# Tuning an antibody interface against a PepSY domain-containing protein

The target was a PepSY domain-containing protein from Planctomycetota, and the sequence used may represent just one of its domains. The binding site combined a loop near the N-terminus, the helix that followed it, and a short strand.

Target sequence: MAAQKQEEKHPDHDKPVHPQMNGIVGEQVMHQLGQPSGLLRVQVRKLWEDRYRVNIFVGVDAACATVAHSYFLVVDGEGKIVASTPKITRKY

The binder was an antibody Fv, with residues numbered sequentially along each chain rather than by an antibody convention.

Starting heavy and light chains: VH: EVQLLESGGGLVQPGGSLRLSCAASGFTSSRNVENWVRQAPGKGLEWVSSIGSRISFPYYADSLKGRFTISRDNSKNTLYLQMNSLRAEDTAVYYCARTEYDGKVIWGQGTLVTVSS VL: QSVLTQPPSASGTPGQRVTISCTGTSSDLEDDDYVSWYQQLPGTAPKLLIYGSKNRPSGVPNRFSGSKSGTSASLAISGLRSEDFADYYCGTHDSSFQEMVFGGGTRLEIK

Predicted complex (target, then binder):
Amino acid sequence: MAAQKQEEKHPDHDKPVHPQMNGIVGEQVMHQLGQPSGLLRVQVRKLWEDRYRVNIFVGVDAACATVAHSYFLVVDGEGKIVASTPKITRKY
Amino acid sequence: EVQLLESGGGLVQPGGSLRLSCAASGFTSSRNVENWVRQAPGKGLEWVSSIGSRISFPYYADSLKGRFTISRDNSKNTLYLQMNSLRAEDTAVYYCARTEYDGKVIWGQGTLVTVSS
Amino acid sequence: QSVLTQPPSASGTPGQRVTISCTGTSSDLEDDDYVSWYQQLPGTAPKLLIYGSKNRPSGVPNRFSGSKSGTSASLAISGLRSEDFADYYCGTHDSSFQEMVFGGGTRLEIK
Repeated sequence: MAAQKQEEKHPDHDKPVHPQMNGIVGEQVMHQLGQPSGLLRVQVRKLWEDRYRVNIFVGVDAACATVAHSYFLVVDGEGKIVASTPKITRKY
Repeated sequence: EVQLLESGGGLVQPGGSLRLSCAASGFTSSRNVENWVRQAPGKGLEWVSSIGSRISFPYYADSLKGRFTISRDNSKNTLYLQMNSLRAEDTAVYYCARTEYDGKVIWGQGTLVTVSS
Repeated sequence: QSVLTQPPSASGTPGQRVTISCTGTSSDLEDDDYVSWYQQLPGTAPKLLIYGSKNRPSGVPNRFSGSKSGTSASLAISGLRSEDFADYYCGTHDSSFQEMVFGGGTRLEIK
């Protein structure tokens, strides 16, 4: 059994940045749901591992925002939605 | 190496419309975000709109809602900003900026939009 | 709409080191958010100096460095040169990666 070789490489400038997965997940939700009137914000929060919560805020301004839709998601490594609770259905 | 070139700016009267283009040369990844960012004379950078390259779902700054439309033509590797109902406060240099998946941001040179009588 | 706070100006003399701060609220900059820094020379487009809070793209001298702790990020410029006269912006994508958020910019004067 060969000993594990430690090949310490310099930081890689091209490695993916984790926060962009939130954008991919949010786009998936909005693609399936459609865009409500008065959309203010698509809030995407990573919970743990491949689990996410997505909240869709609507209203005339931020002071009067309400959550029109909220989803608990399981995604794969590419950001594809594997499961949602409740099920995402096109509303718009 | 990706390069971005904006075009379509010019002088327009209040209430008028313009369509800006941002042509990208070089490789286009399906995992980037394309942005419009503007800068009024003597002011800072202000985000206008974003669109992801995969699904192309658009987001807009609240103050611009309903007046501007971002879109992409993948066959031409070109980003667009349709600006309607223009106001004097929309006068700015408009930049396209592309956020690569690794977090690097590439800027175009900018195109000037002047909204004046 | 979120805004990052930067000092409006900074100054130094050739050869000195300056730092430019960038501060958000916890909703604007969280511990795992990444900050970018941009240099804008007079009359030109912004140019990326730092991404991922501390990484330099190819072609950016190592006298530019970035750091982040909590809701605060810093750009440090050592060995100041007259060509460093510019506006410097910090920026990030929001935590949902749907918009860009910028600081107000810092004008760096070289005396």

All structures here were predicted, and every change in binding was a computational estimate, not a measurement.

In the starting model, heavy-chain I55 and F57 of CDR-H2 lay against the target helix around E27. CDR-H3 met target Q20 in the preceding loop, while CDR-L3 reached target N22, G23 and the strand at V42 and V44. Each design was made from, and compared with, the best one so far, called the parent sequence.

## CDR-H1 and CDR-H3

The first design, heavy-chain R31->L, was predicted to bind more weakly. R31 had formed a salt bridge with target E78, which an uncharged leucine cannot do. The starting arrangement may have relied on that pairing, but the mutant could not be placed reliably on the target, so its contacts were unknown.

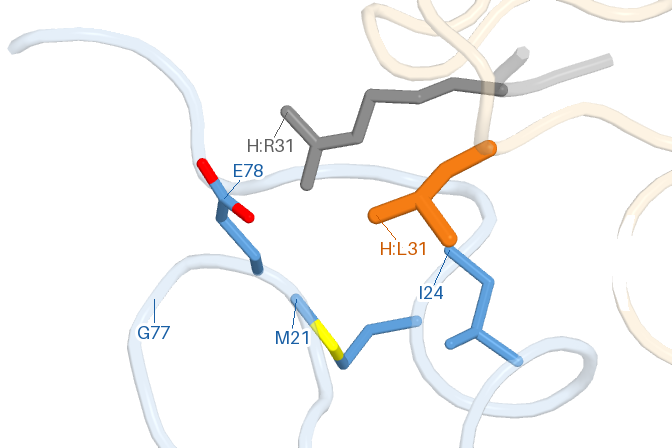
Heavy-chain R31->L near target M21, I24, G77 and E78, with the old side chain in gray, the new one in orange and target residues in blue. These views use one predicted model apiece and draw its polar contacts as dashes; the text counts only contacts that most of the models share.

Heavy-chain K104->R left predicted binding essentially unchanged. The mutation kept the positive charge, and neither side chain made a lasting contact with the target, although the antibody shifted position. The starting design remained the parent sequence.

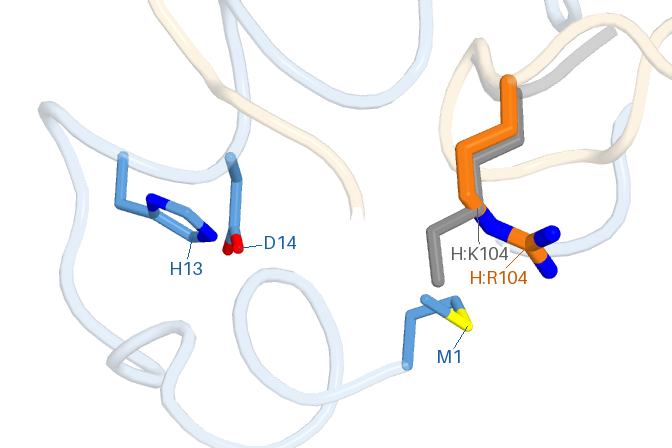
Heavy-chain K104->R with target M1, H13 and D14.

Heavy-chain Y101->A/D102->L, together with light-chain Y51->F, was computed to be unfavorable. Y101 had rested against target Q20 and hydrogen-bonded to it through its backbone. D102 had only grazed target D14, K15, P16 and Q20, and framework residue Y51 had no consistent contact. The design removed an aromatic ring, a charge and a hydroxyl at once and gave no dependable model of the complex, so no single mutation could be blamed.

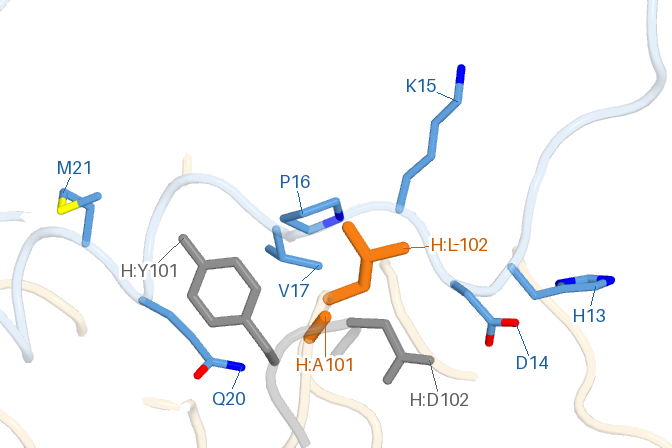
Heavy-chain Y101->A/D102->L laid onto the earlier design's pose, beside target H13 through V17, Q20 and M21.

Heavy-chain Y101->I, made on its own, was predicted to bind worse. Isoleucine is hydrophobic, but it branches close to the backbone and lacks tyrosine's flat face. In this parent sequence, the ring's contact with target Q20 may have helped hold CDR-H3 in place, though the mutant's placement was too uncertain to confirm that.

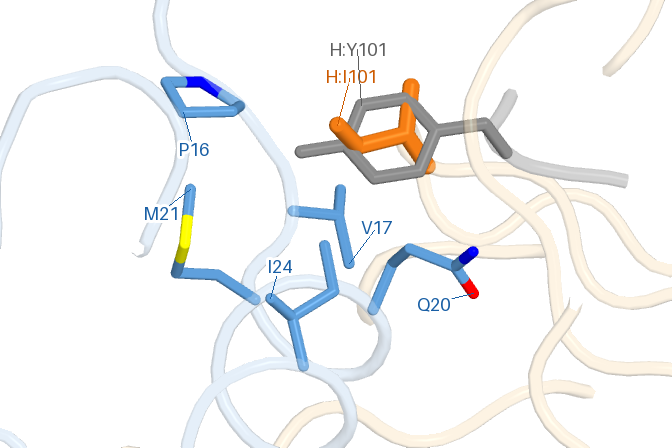
Heavy-chain Y101->I beside target P16, V17, Q20, M21 and I24.

## The target helix and the adjoining strand

Heavy-chain R31->L/I55->F/E100->D was predicted to bind more tightly and became the parent sequence. F55 covered the same helical patch as I55, target E27, Q28 and H31, and added a backbone hydrogen bond to E27. A broad ring can lie across the nonpolar portions of such polar side chains. L31 and D100 had no stable contacts, so the salt bridge to target E78 and the backbone hydrogen bond from position 100 to target Q20 were gone.

The antibody also moved, bringing heavy-chain N32 against target Q20, the heavy-chain R54 backbone into a hydrogen bond with target E27, and light-chain Y34 against target P16. F55 was a plausible contributor, but the mutations came together and none could take the credit. The E78 salt bridge was evidently dispensable in this arrangement.

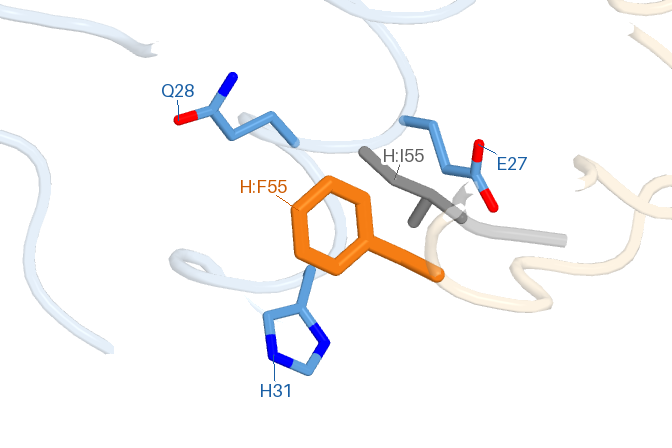
Heavy-chain I55->F against target E27, Q28 and H31.

The next design, heavy-chain V33->Y, was computed to be favorable and was carried forward. Valine had made no sustained contact, and tyrosine only brushed target G23. Glycine leaves room on a helix surface for a bulky neighbor, so the ring may have acted mainly by changing how the antibody sat. In the shifted pose, heavy-chain F57 reached target V42, and light-chain Y34 and N55 hydrogen-bonded to the target backbone at H18 and K15, respectively. The new N32 and R54 contacts were lost, as was that between F57 and target Q35.

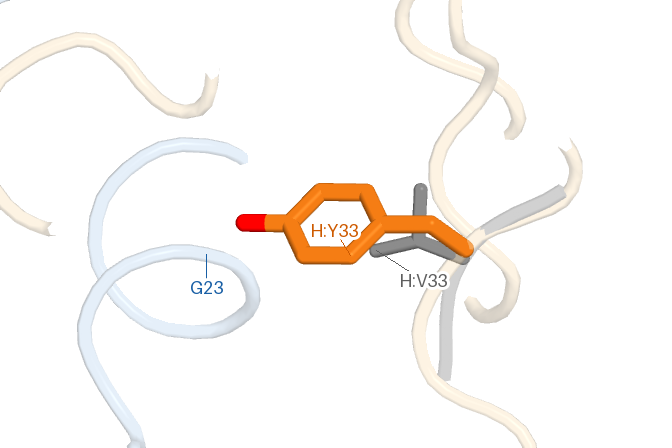
Heavy-chain V33->Y near target G23, with the old binder laid onto the new pose.

With light-chain F97->S, the antibody was predicted to bind more weakly. By this stage F97 lay across target R41 and Q43 on the strand, whereas the small, polar serine only skimmed R41 and V42. The ring had probably supplied useful cover for those long side chains. As the pose moved, heavy-chain Y59 picked up target V42, but light-chain N55 lost its hydrogen bond to target K15 and light-chain Q98 left target G23. F97 was retained.

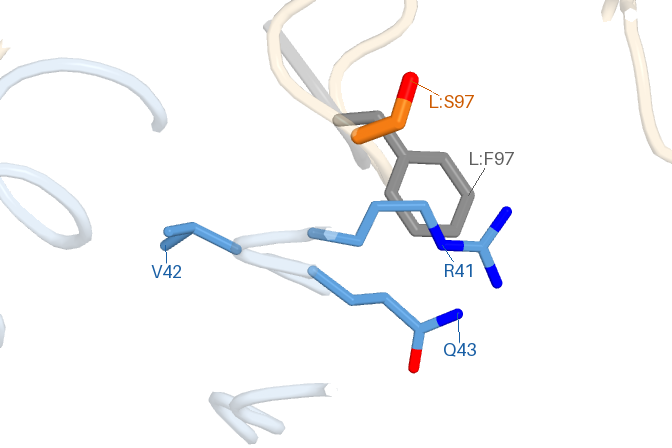
Light-chain F97->S beside target R41, V42 and Q43.

Heavy-chain F55->R was predicted to bind far worse. F55 had nestled against target I24, E27, Q28 and H31, with a backbone hydrogen bond to E27. Although that glutamate offered arginine a possible partner, no trustworthy pose emerged. Isoleucine and phenylalanine had both occupied this patch, which suggested that it needed a hydrophobic surface more than a complementary charge.

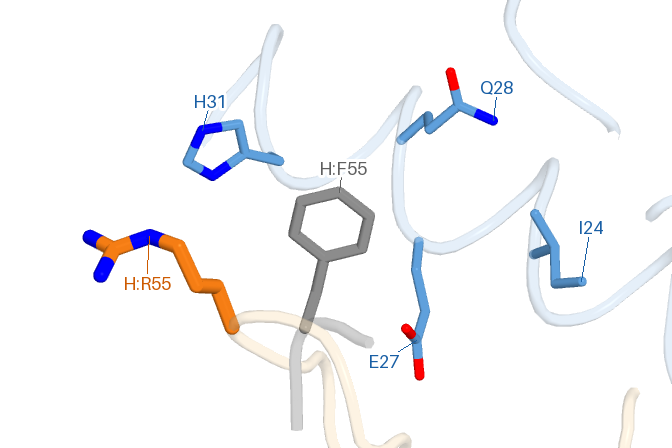
Heavy-chain F55->R with target I24, E27, Q28 and H31.

Heavy-chain G52->R was computed to be unfavorable. Glycine had made only glancing contact with target E27, while arginine formed a salt bridge with it, leaned on I24 and E27, and hydrogen-bonded to Q20. The antibody shifted, gaining heavy-chain contacts with target Q20 and Q35. However, heavy-chain F55 lost its hydrogen bond to E27, F57 left target V42, and D62 lost a salt bridge with target R41. Making room for arginine apparently cost more than its new contacts returned, and glycine stayed.

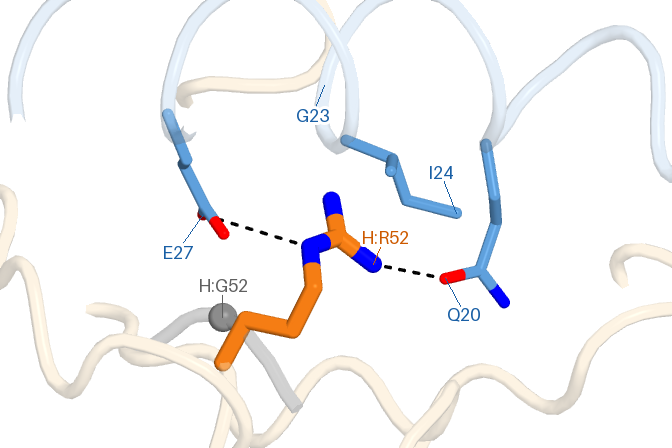
Heavy-chain G52->R among target Q20, G23, I24 and E27, with the old binder laid onto the new pose.

## The target's N-terminal loop

Light-chain S95->I made no appreciable difference to predicted binding and was not adopted. Both residues hydrogen-bonded to target N22 through their backbone, which need not depend on the side chain. Isoleucine added contact with target Q20 and N22. Elsewhere, heavy-chain K104 and light-chain Y51 reached target D12, and heavy-chain R54 regained its bond to target E27, while light-chain Q98 lost target G23. These additions brought no clear net benefit.

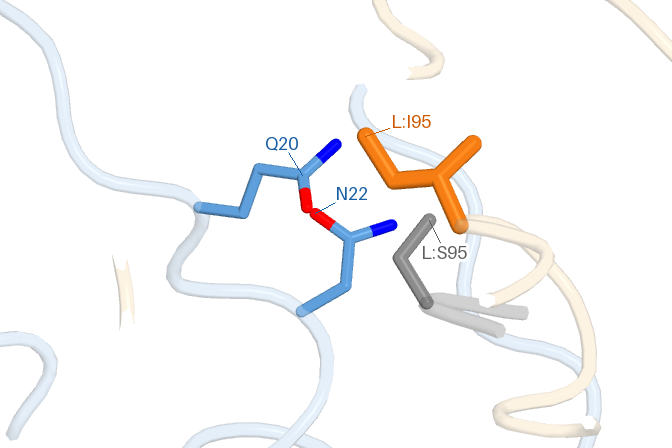
Light-chain S95->I beside target Q20 and N22.

Light-chain R56->S was computed to be neutral, so the parent sequence stood. Arginine had rested against target H13, and serine met H10 instead. Light-chain P61 and N62 gained contacts with target E7 and H10, while light-chain N55 and Q98 lost contacts with target K15, N22 and G23. One set of interactions seemed to have been traded for another of similar value.

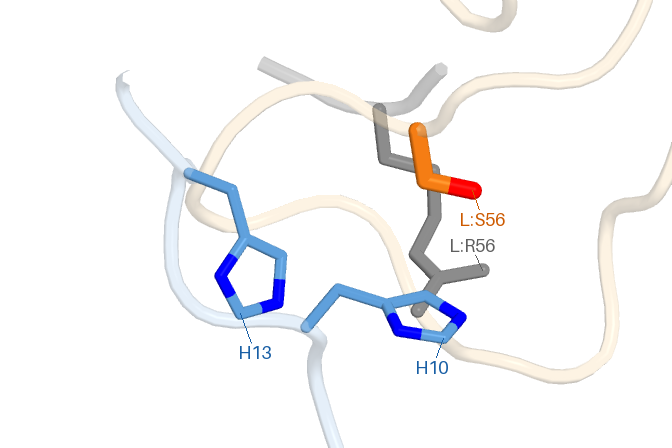
Light-chain R56->S near target H10 and H13.

Heavy-chain Y101->I, tried again in the current parent sequence, was predicted to bind better and was kept. Here tyrosine had been only loosely touching target P19, Q20 and I24. Isoleucine settled against the nonpolar ring of P19 and formed a backbone-to-backbone hydrogen bond with Q20, while heavy-chain R54 recovered its backbone bond to target E27. The same mutation had been unfavorable when Y101 sat firmly against Q20. The intervening pose changes had probably left the ring with little to do and created a fit for a more compact side chain.

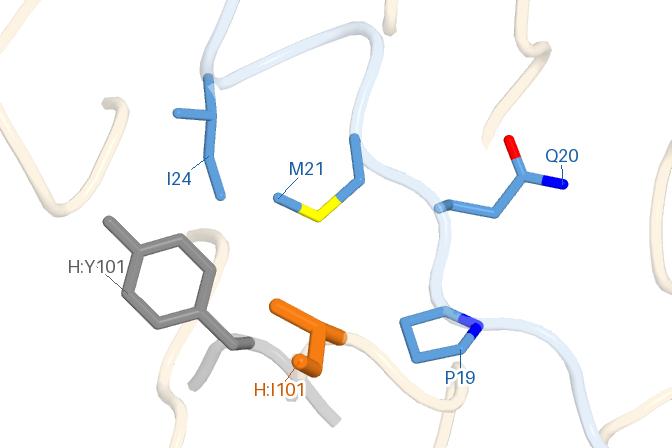
Heavy-chain Y101->I beside target P19, Q20, M21 and I24.

## Around target G23 and the edges of the site

Heavy-chain Y33->Q was predicted to bind worse. Tyrosine's light touch on target G23 gave way to no persistent contact, and the pose shifted. Light-chain Y34 gained target P19, but heavy-chain I101 lost its hold on both P19 and Q20, and heavy-chain R54 lost its bond to target E27. This supported the idea that the rigid ring positioned the antibody in a way that flexible glutamine could not.

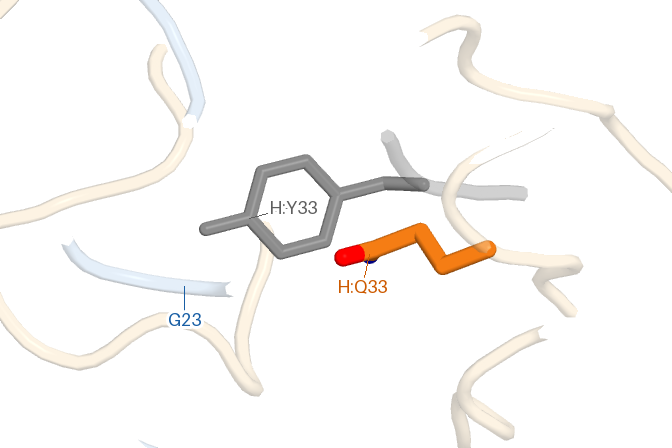
Heavy-chain Y33->Q near target G23.

For light-chain R56->Q, predicted binding was about the same. Arginine had been only marginally in contact with target D12, and glutamine made no regular contact. As with serine, removing the charge seemed to matter little, and the parent sequence kept R56.

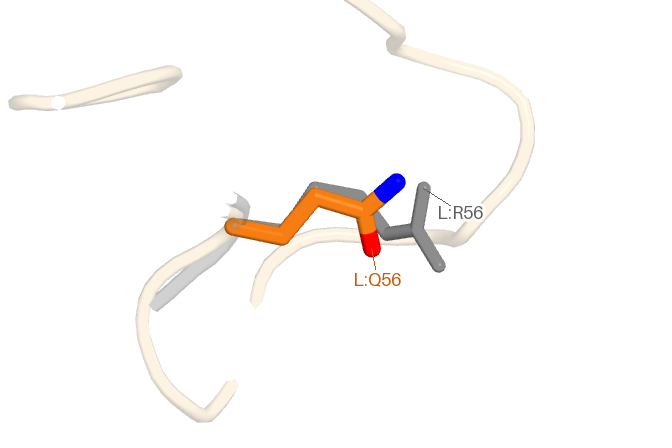
Light-chain R56->Q, with the old binder laid onto the new pose and no target residue close enough to draw.

Heavy-chain Y33->R was computed to be unfavorable. In place of tyrosine's slight contact with target G23, arginine formed a salt bridge with target E27, and the antibody moved. Heavy-chain G52, R54 and F57 gained contacts with target E27, E78 and Q35, respectively. Meanwhile, R54 lost its bond to E27, F57 left target V42, and heavy-chain I101 lost its backbone bond with target Q20. As at position 52, pairing arginine with E27 appeared not to repay the rearrangement, so Y33 stayed.

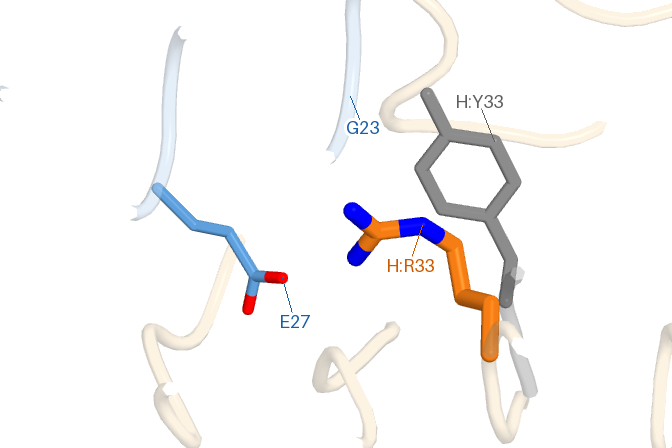
Heavy-chain Y33->R with target G23 and E27.

Light-chain H93->R was predicted to bind more tightly and was adopted. Neither side chain had a steady contact with the target. Elsewhere, heavy-chain Y59 gained a hydrogen bond to target E27 and light-chain F97 extended onto target V42, while heavy-chain R54, S56 and F57 lost backbone hydrogen bonds to E27. An indirect effect on CDR-L3 was possible, but the contacts did not explain the gain.

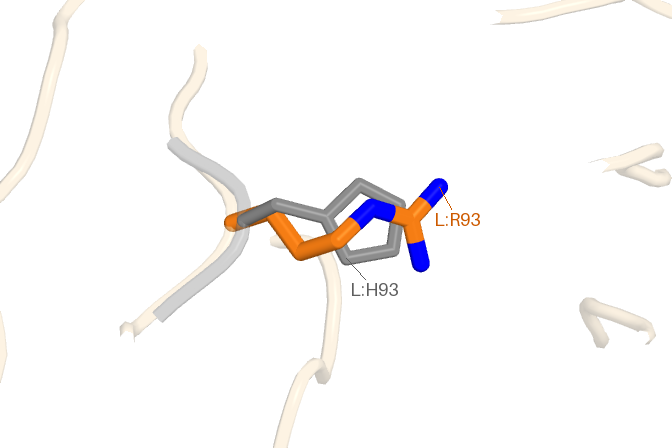
Light-chain H93->R, with no target residue close enough to draw.

## The interface as a whole

That last design was the best overall. It carried heavy-chain R31->L/V33->Y/I55->F/E100->D/Y101->I and light-chain H93->R, had a confidently modelled interface, and was predicted to bind far better than the starting antibody.

Final heavy and light chains: VH: EVQLLESGGGLVQPGGSLRLSCAASGFTSSLNYENWVRQAPGKGLEWVSSIGSRFSFPYYADSLKGRFTISRDNSKNTLYLQMNSLRAEDTAVYYCARTDIDGKVIWGQGTLVTVSS VL: QSVLTQPPSASGTPGQRVTISCTGTSSDLEDDDYVSWYQQLPGTAPKLLIYGSKNRPSGVPNRFSGSKSGTSASLAISGLRSEDFADYYCGTRDSSFQEMVFGGGTRLEIK

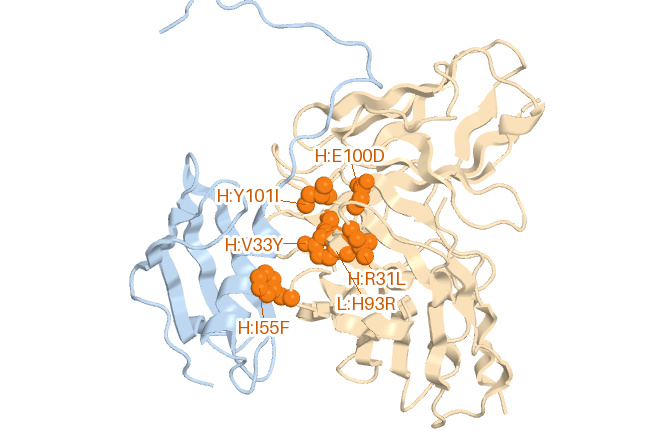
The whole final complex, with the target in pale blue, the binder in pale orange and side chains that differ from the start as orange spheres.

On the target helix, the predictions favored aromatic cover from CDR-H2. Heavy-chain F55 lay over target E27, Q28 and H31, F57 over E27, M30 and nearby L39, and Y59 supplied a hydrogen bond to E27. Tyrosine was preferred at heavy-chain position 33, apparently for its effect on the pose, and glycine was preferred over arginine at 52.

On the strand, they favored an aromatic ring at light-chain position 97 across target R41, V42 and Q43, accompanied by a salt bridge from light-chain E99 to R41. Light-chain S95 and S96 provided backbone hydrogen bonds to target N22 and V44. Along the loop, light-chain Y34 and Y51 covered target V17, and a compact hydrophobic residue at heavy-chain position 101 suited target P19 once the pose allowed it. Arginine was favored at light-chain position 93 for unclear reasons, while the substitutions at heavy-chain 104 and light-chain 56 and 95 mattered little.

The predictions argued against giving up the rings at heavy-chain 33 and 55 or light-chain 97, and against placing arginine at heavy-chain 33, 52 or 55 merely because target E27 was nearby. They favored keeping the helix, strand and loop engaged together over adding a salt bridge that disturbed that fit.